Minibinder changes against an Xre/MbcA/ParS-like antitoxin

The binder covers a largely hydrophobic surface of helices and adjoining loops, dotted with polar side chains and exposed backbone. This surface belongs to the antitoxin Xre/MbcA/ParS-like toxin-binding domain-containing protein from Alphaproteobacteria.

Target sequence, possibly one domain of the protein: MTSGQFSQNPRATEVALKAYRNIADNWALPARQAAALADMSPGKWRGARRPNYRGRINVDQMLRLSALIGIYRSLELYFNTPIARSWILLPNQGPLFLGAKPLDVMIADGLPALLTTRQYLDNCLDGQ

Starting minibinder, 64 residues: MLELLDKDFTKKELREFFKKNTTTFEDQRKAFKEVAEKFPNPKFKKLAKLLLSMIDGIKEQEKQ

Backbone model:
Amino acid sequence: MTSGQFSQNPRATEVALKAYRNIADNWALPARQAAALADMSPGKWRGARRPNYRGRINVDQMLRLSALIGIYRSLELYFNTPIARSWILLPNQGPLFLGAKPLDVMIADGLPALLTTRQYLDNCLDGQ
Amino acid sequence: MLELLDKDFTKKELREFFKKNTTTFEDQRKAFKEVAEKFPNPKFKKLAKLLLSMIDGIKEQEKQ
């Protein structure tokens, strides 16, 4: 369901969207795929990608952005730029993706795939 | 190089080692492999193996 549910915190929304605009640019996501990844229509993403956007996002969308921010940070922390910026776009033989592109799996499976990926990276990279 | 691998690295220092002088995909993949195979600290070997698994099947190569 992609209905426009109440967003929790306007400041948190602004921070998350600012981060996601930067992430989408750094990953070179096509606009349609950046929208789908965040569970946004193309029209909503066209608005939300603008720095002066004042609209709301629902809880599912916020959770997706939060997971994507975490995934981005983990990739940038340990990988050099060629790996960190291409990882989501390239076929991946790992157990979460089984030869598919992480981007495609995340769009197809939505928030569960994002959370699973975030947990996988958190356990590997931050679980000292 | 192996002498440095015997020292107690902080997590930050190991992260810097993984990225130092690695401008290509393959350069960093080799750095992960070196730690996974040769590093004495078992936590760092495990981390390097996990990082390799995240990029298994990913290649920096010509468009197919």

All structures and effects on binding here are computational calls about a modelled interface, and none is measured. Each mutant is made from the best design so far, called the incumbent, and is compared with it. Changes are always in the binder.

The first mutant is Q28N/F32Y, in helix 2. Q28 hydrogen-bonds to the backbone of target Y78 and N80 and lies against F79, N80 and I83, while binder F32 rests on target F79. In the modelled complex, the mutant binds far less favorably than the starting design. It has no reliable placement on the target. The shorter amide may miss its partners, or the new hydroxyl may suit a hydrophobic spot poorly.

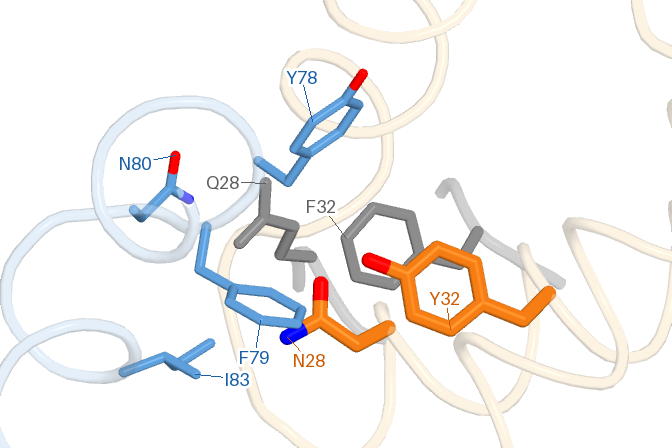
Q28N/F32Y, with old side chains in gray, new ones in orange and target Y78, F79, N80 and I83 in blue. These views use one predicted model apiece and draw its polar contacts as dashes; the description keeps to bonds found in a majority of the models.

L47A trims a helix 3 leucine that leans on target Y78. The prediction is that it leaves binding about unchanged. A47 only grazes target C124, while binder K11 picks up target L125 and binder L51 picks up target C124, perhaps offsetting the loss. The leucine stays.

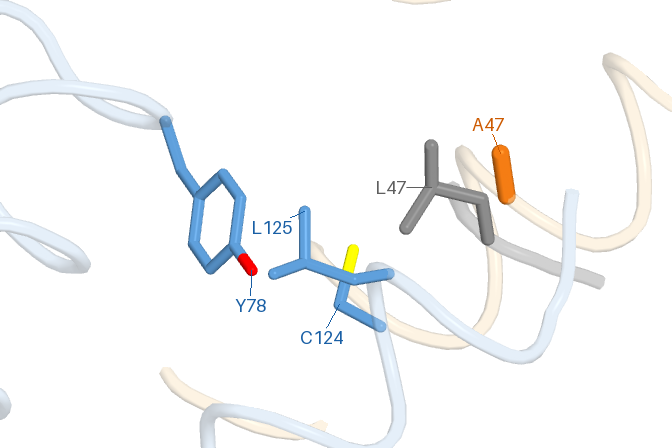
L47A beside target Y78, C124 and L125.

M54I alters a helix 3 methionine that sits among target F79, Y120, L121, C124 and L125, its backbone hydrogen-bonded to W87 and N92. The computed annotation is affinity-enhancing. I54 nestles against target F79, W87, Y120, L121 and C124. A stiffer, branched side chain may fill this hydrophobic hollow with less loss of freedom. M54I is carried forward.

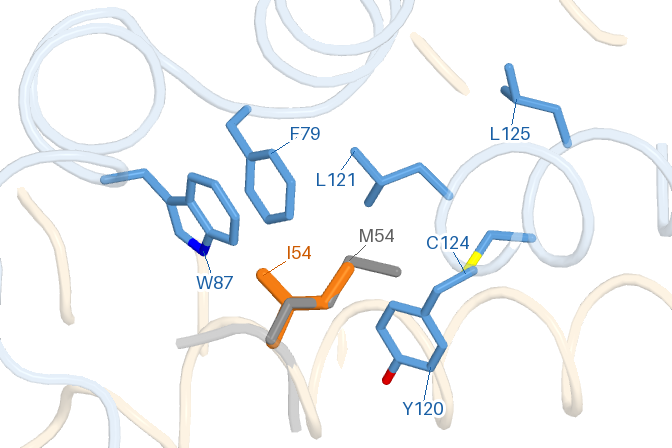
M54I among target F79, W87, Y120, L121, C124 and L125.

F25K/I54T changes that isoleucine along with F25 of helix 2, which touches target I83. In simulations, the mutant binds far less favorably than the incumbent. No dependable pose emerges. Both changes put polar groups against hydrophobic surface, so either could be responsible.

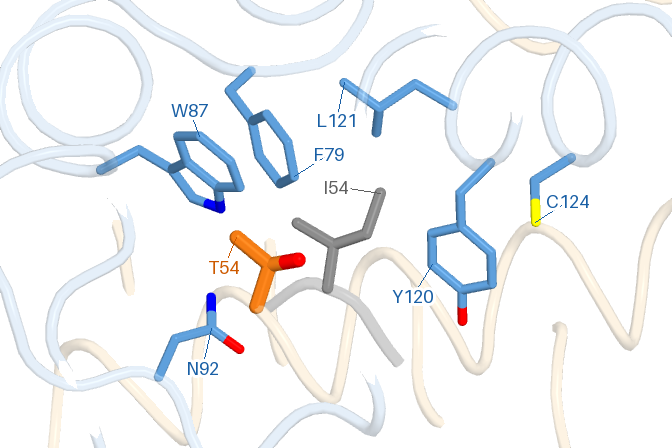
I54T with target F79, W87, N92, Y120, L121 and C124.

T22G lies in the loop after helix 1, where the backbone of T22 hydrogen-bonds to target N80. It is expected to weaken binding greatly. The binder's position becomes uncertain. Glycine could make the same backbone bond, so the trouble may be a floppier loop.

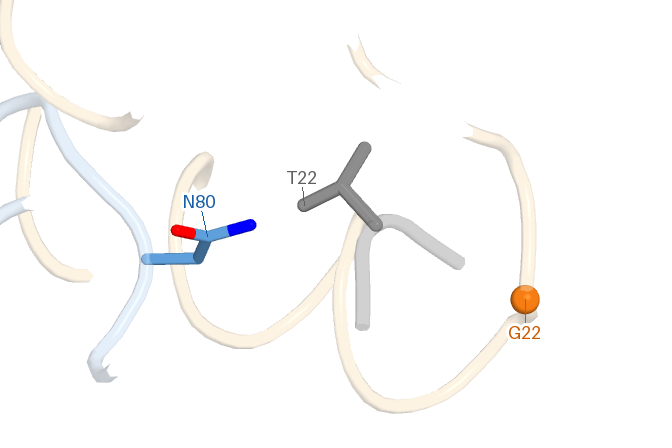
T22G laid onto the earlier design's pose, near target N80.

T22Q puts a longer polar side chain at the same spot beside target N80. The predicted annotation is strongly affinity-reducing. Again the complex cannot be placed with confidence. With the glycine result, this suggests that threonine's compact, branched shape helps organize the loop.

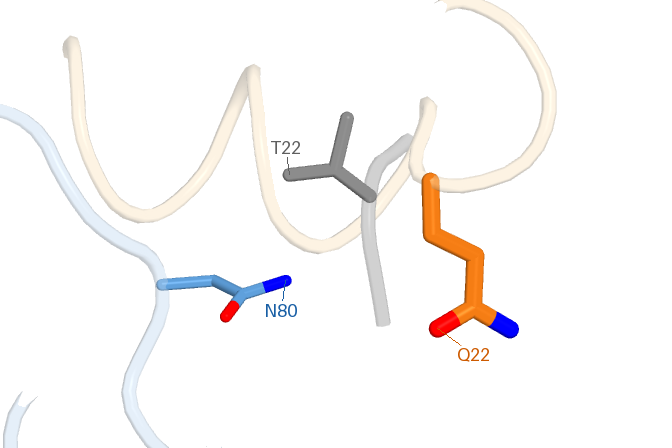
T22Q laid onto the earlier design's pose, near target N80.

L51F enlarges a helix 3 leucine that presses on target Y78 and F79. The modelled mutant binds far less favorably than the incumbent. It finds no clear seat, probably because a rigid ring needs more room than these two aromatics leave.

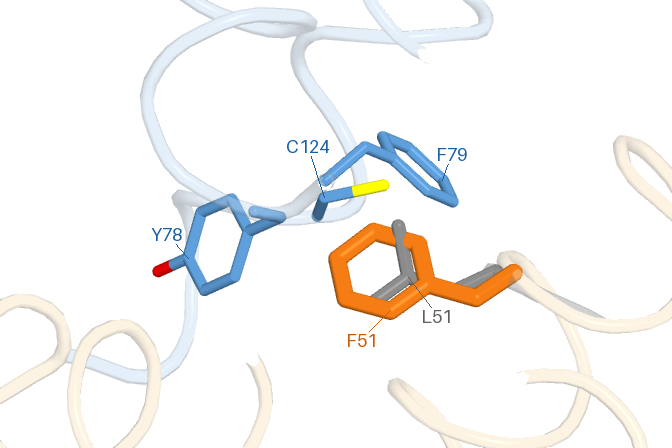
L51F beside target Y78, F79 and C124.

K11D/T23Y changes a helix 1 lysine that touches target Q128 in the incumbent, and a loop threonine that brushes target N80 and P82. The computed guess is that it weakens binding sharply. There is no trustworthy pose to inspect. Aspartate may be repelled by nearby target D126, or tyrosine may crowd the loop, and the two effects cannot be separated.

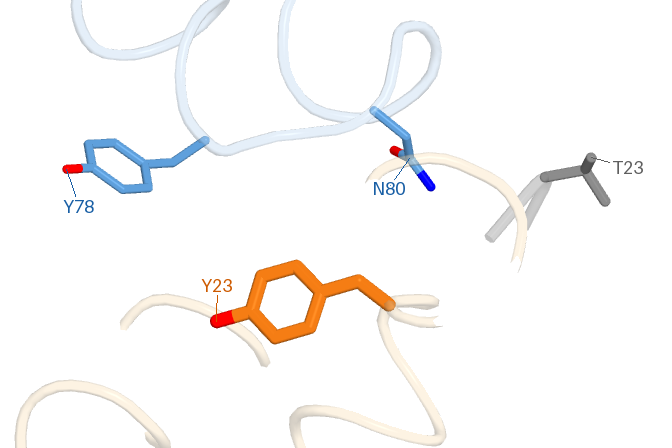
T23Y laid onto the earlier design's pose, with target Y78 and N80.

L50Q replaces a helix 3 leucine that rests on target C124. The computed annotation is strongly affinity-enhancing. Q50 keeps that contact and adds hydrogen bonds to the C124 backbone and to target Q128. The backbone of binder S53 gains a bond to target Y120, while that of binder T22 loses its bond to target N80. Glutamine seems to suit this rim because it can both pack and satisfy polar groups. L50Q joins M54I in the incumbent.

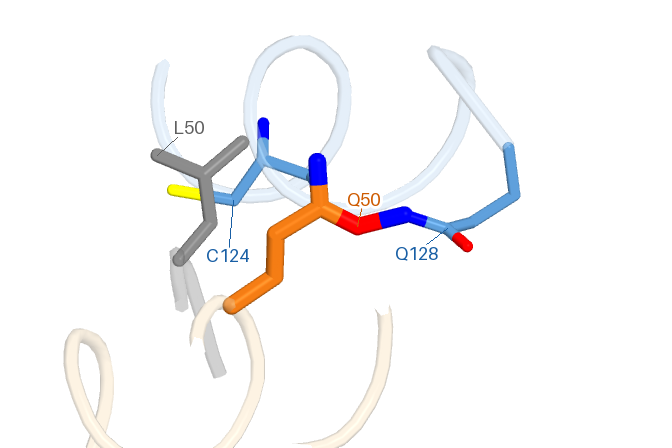
L50Q beside target C124 and Q128.

F25H changes the helix 2 phenylalanine, which now covers target P82, I83 and L90. In the simulated complex, the mutant binds far less favorably than the incumbent. H25 merely skims target N80, binder K11 loses target Q128, and binder K19 loses target Y78. The smaller, more polar ring is probably a poor match for that hydrophobic patch.

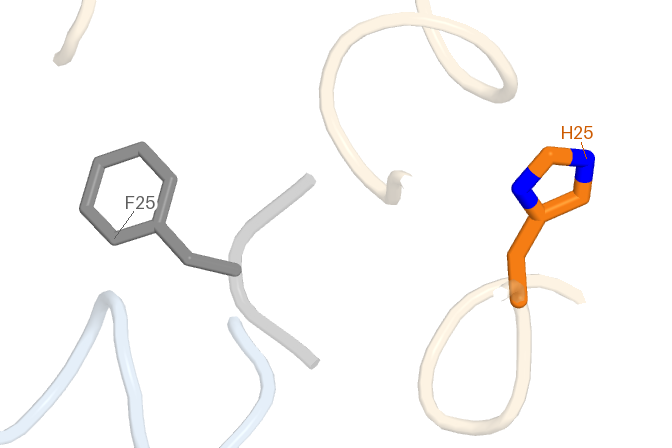
F25H, with the old binder laid onto the new pose and no target residue drawn.

K11I/F18L falls in helix 1. K11 touches target Q128 and hydrogen-bonds to its backbone, while F18 has no lasting contact with the target. The prediction is that the pair strengthens binding. I11 hardly reaches Q128, and L18 still has no steady partner. Elsewhere, binder R15 gains a hydrogen bond to the backbone of target L77, binder K19 settles against L77, and binder Q61 reaches target L90. The changed residues' own contacts do not explain the gain, though the binder may sit a little differently. Both changes are carried forward, with neither singled out.

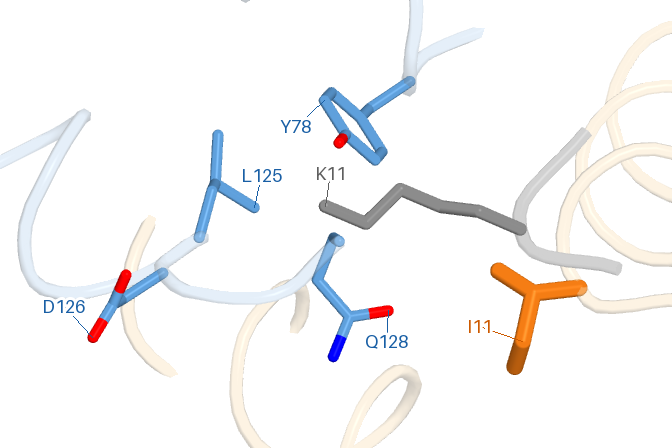
K11I with target Y78, L125, D126 and Q128.

R15A/Q50W replaces the helix 1 arginine that lies along target L77 and Y78 and bonds to the L77 backbone, plus the glutamine bonded to target C124 and Q128. The predicted annotation is affinity-reducing. A15 retains only target Y78, and W50 spreads over target Y120, N123 and C124. The broader packing apparently fails to repay the hydrogen bonds lost at the two positions, though each change's share is unknown.

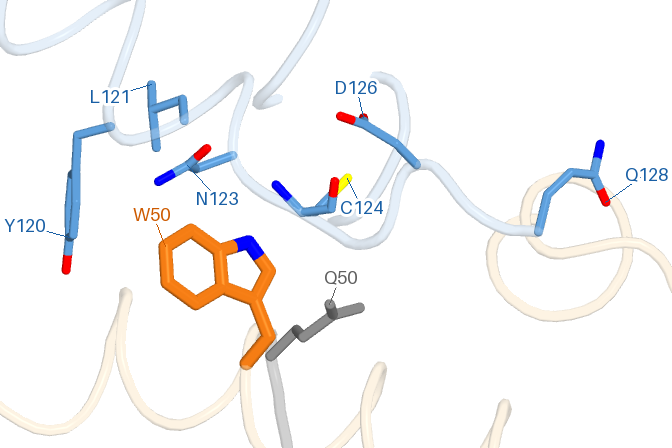
Q50W with target Y120, L121, N123, C124, D126 and Q128.

R15M/I58A changes the same arginine and I58, which follows helix 3 and sits against target W87, L90 and N92. As modelled, the mutant binds far less favorably than the incumbent. M15 keeps only target Y78, and A58 only target L90. Binder Q50 and S53 also lose their bonds to target C124 and Y120, although binder K59 gains a backbone bond to target P91. The missing arginine bond, the lost bulk at position 58, or both may account for the drop.

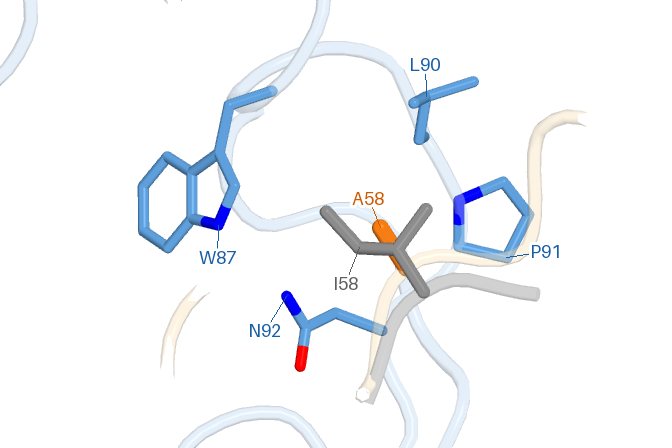
I58A beside target W87, L90, P91 and N92.

T22D/Q28N alters two residues that hydrogen-bond to target N80, with Q28 also lying against target F79 and I83. It is expected to weaken binding greatly. No convincing pose results. Both mutants containing Q28N fare badly, which hints that glutamine's reach matters, but other changes at T22 are damaging on their own.

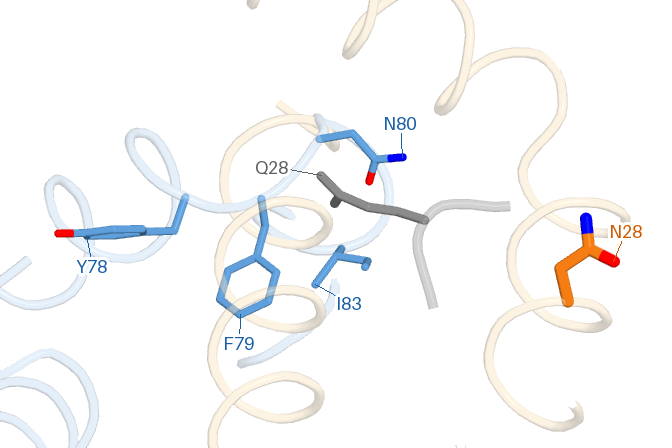
Q28N laid onto the earlier design's pose, with target Y78, F79, N80 and I83.

I54W/G57Q changes the isoleucine enclosed by target F79, W87, L121, C124 and L125, and a loop glycine whose backbone pairs with that of target Q93. The computed annotation is strongly affinity-reducing. The binder has no well-defined position. Tryptophan may overfill the hollow, or the loop may need a shape that glycine adopts more easily.

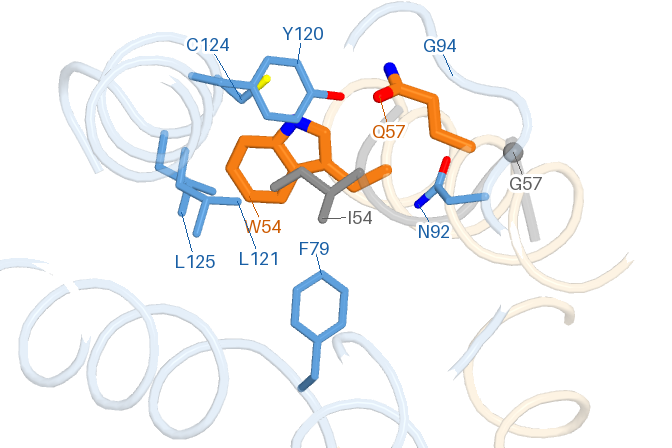
I54W/G57Q laid onto the earlier design's pose, with target F79, N92, G94, Y120, L121, C124 and L125.

I55R replaces a helix 3 isoleucine that meets target F79 and I83. In simulations, the mutant binds far less favorably than the incumbent. Its contacts cannot be read reliably, but burying a long, charged side chain against nonpolar residues is likely to be costly.

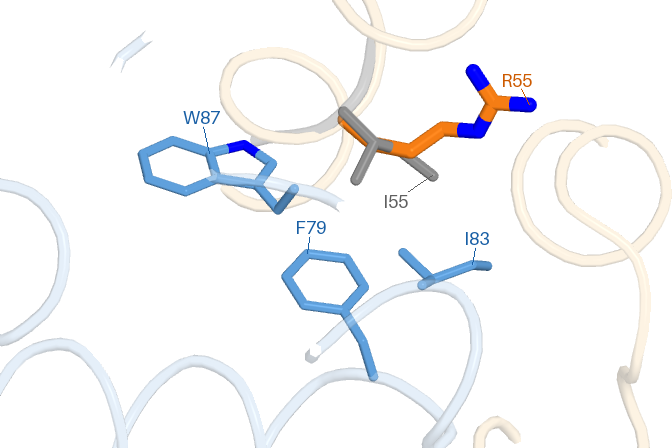
I55R beside target F79, I83 and W87.

F25I swaps the ring over target P82, I83 and L90 for a branched aliphatic group. The computed guess is that it weakens binding substantially. I25 holds P82 and I83 but falls short of L90. Binder Q61 also loses that leucine, and binder K19 loses target L77. Together with F25H, this suggests that the position needs both size and hydrophobicity.

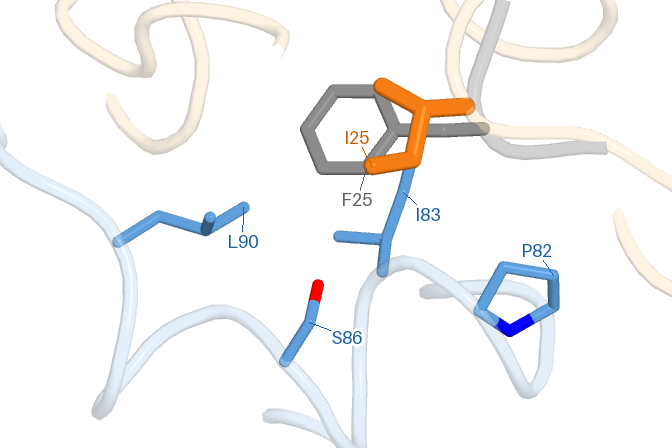
F25I with target P82, I83, S86 and L90.

The best design overall carries K11I/F18L/L50Q/M54I. Its interface is confidently modelled, and it is predicted to bind far better than the start.

Final sequence: MLELLDKDFTIKELREFLKKNTTTFEDQRKAFKEVAEKFPNPKFKKLAKQLLSIIDGIKEQEKQ

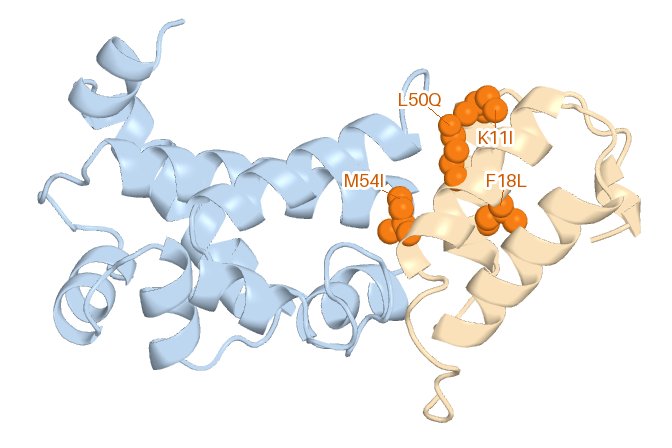
The whole final complex, with the target in pale blue, the binder in pale orange and the side chains that differ from the start as orange spheres.

The predictions favor a closely fitted hydrophobic center over target Y78, F79, I83 and W87, with leucine at binder position 51 and isoleucine at 54 and 55. Binder position 25 does best with phenylalanine, large and nonpolar enough to span target P82, I83 and L90. At the edges, they favor glutamine at binder position 50, bonding to target C124 and Q128, and threonine at 22 beside target N80. Binder R15, Q28, F32, G57 and I58 look worth keeping, although that evidence comes only from paired changes, as does the support for I11 and L18. Position 47 tolerates alanine. The predictions argue against an aromatic ring at 51, arginine at 55, a smaller or more polar residue at 25, and glycine or glutamine at 22, and less certainly against a polar or very large residue at 54.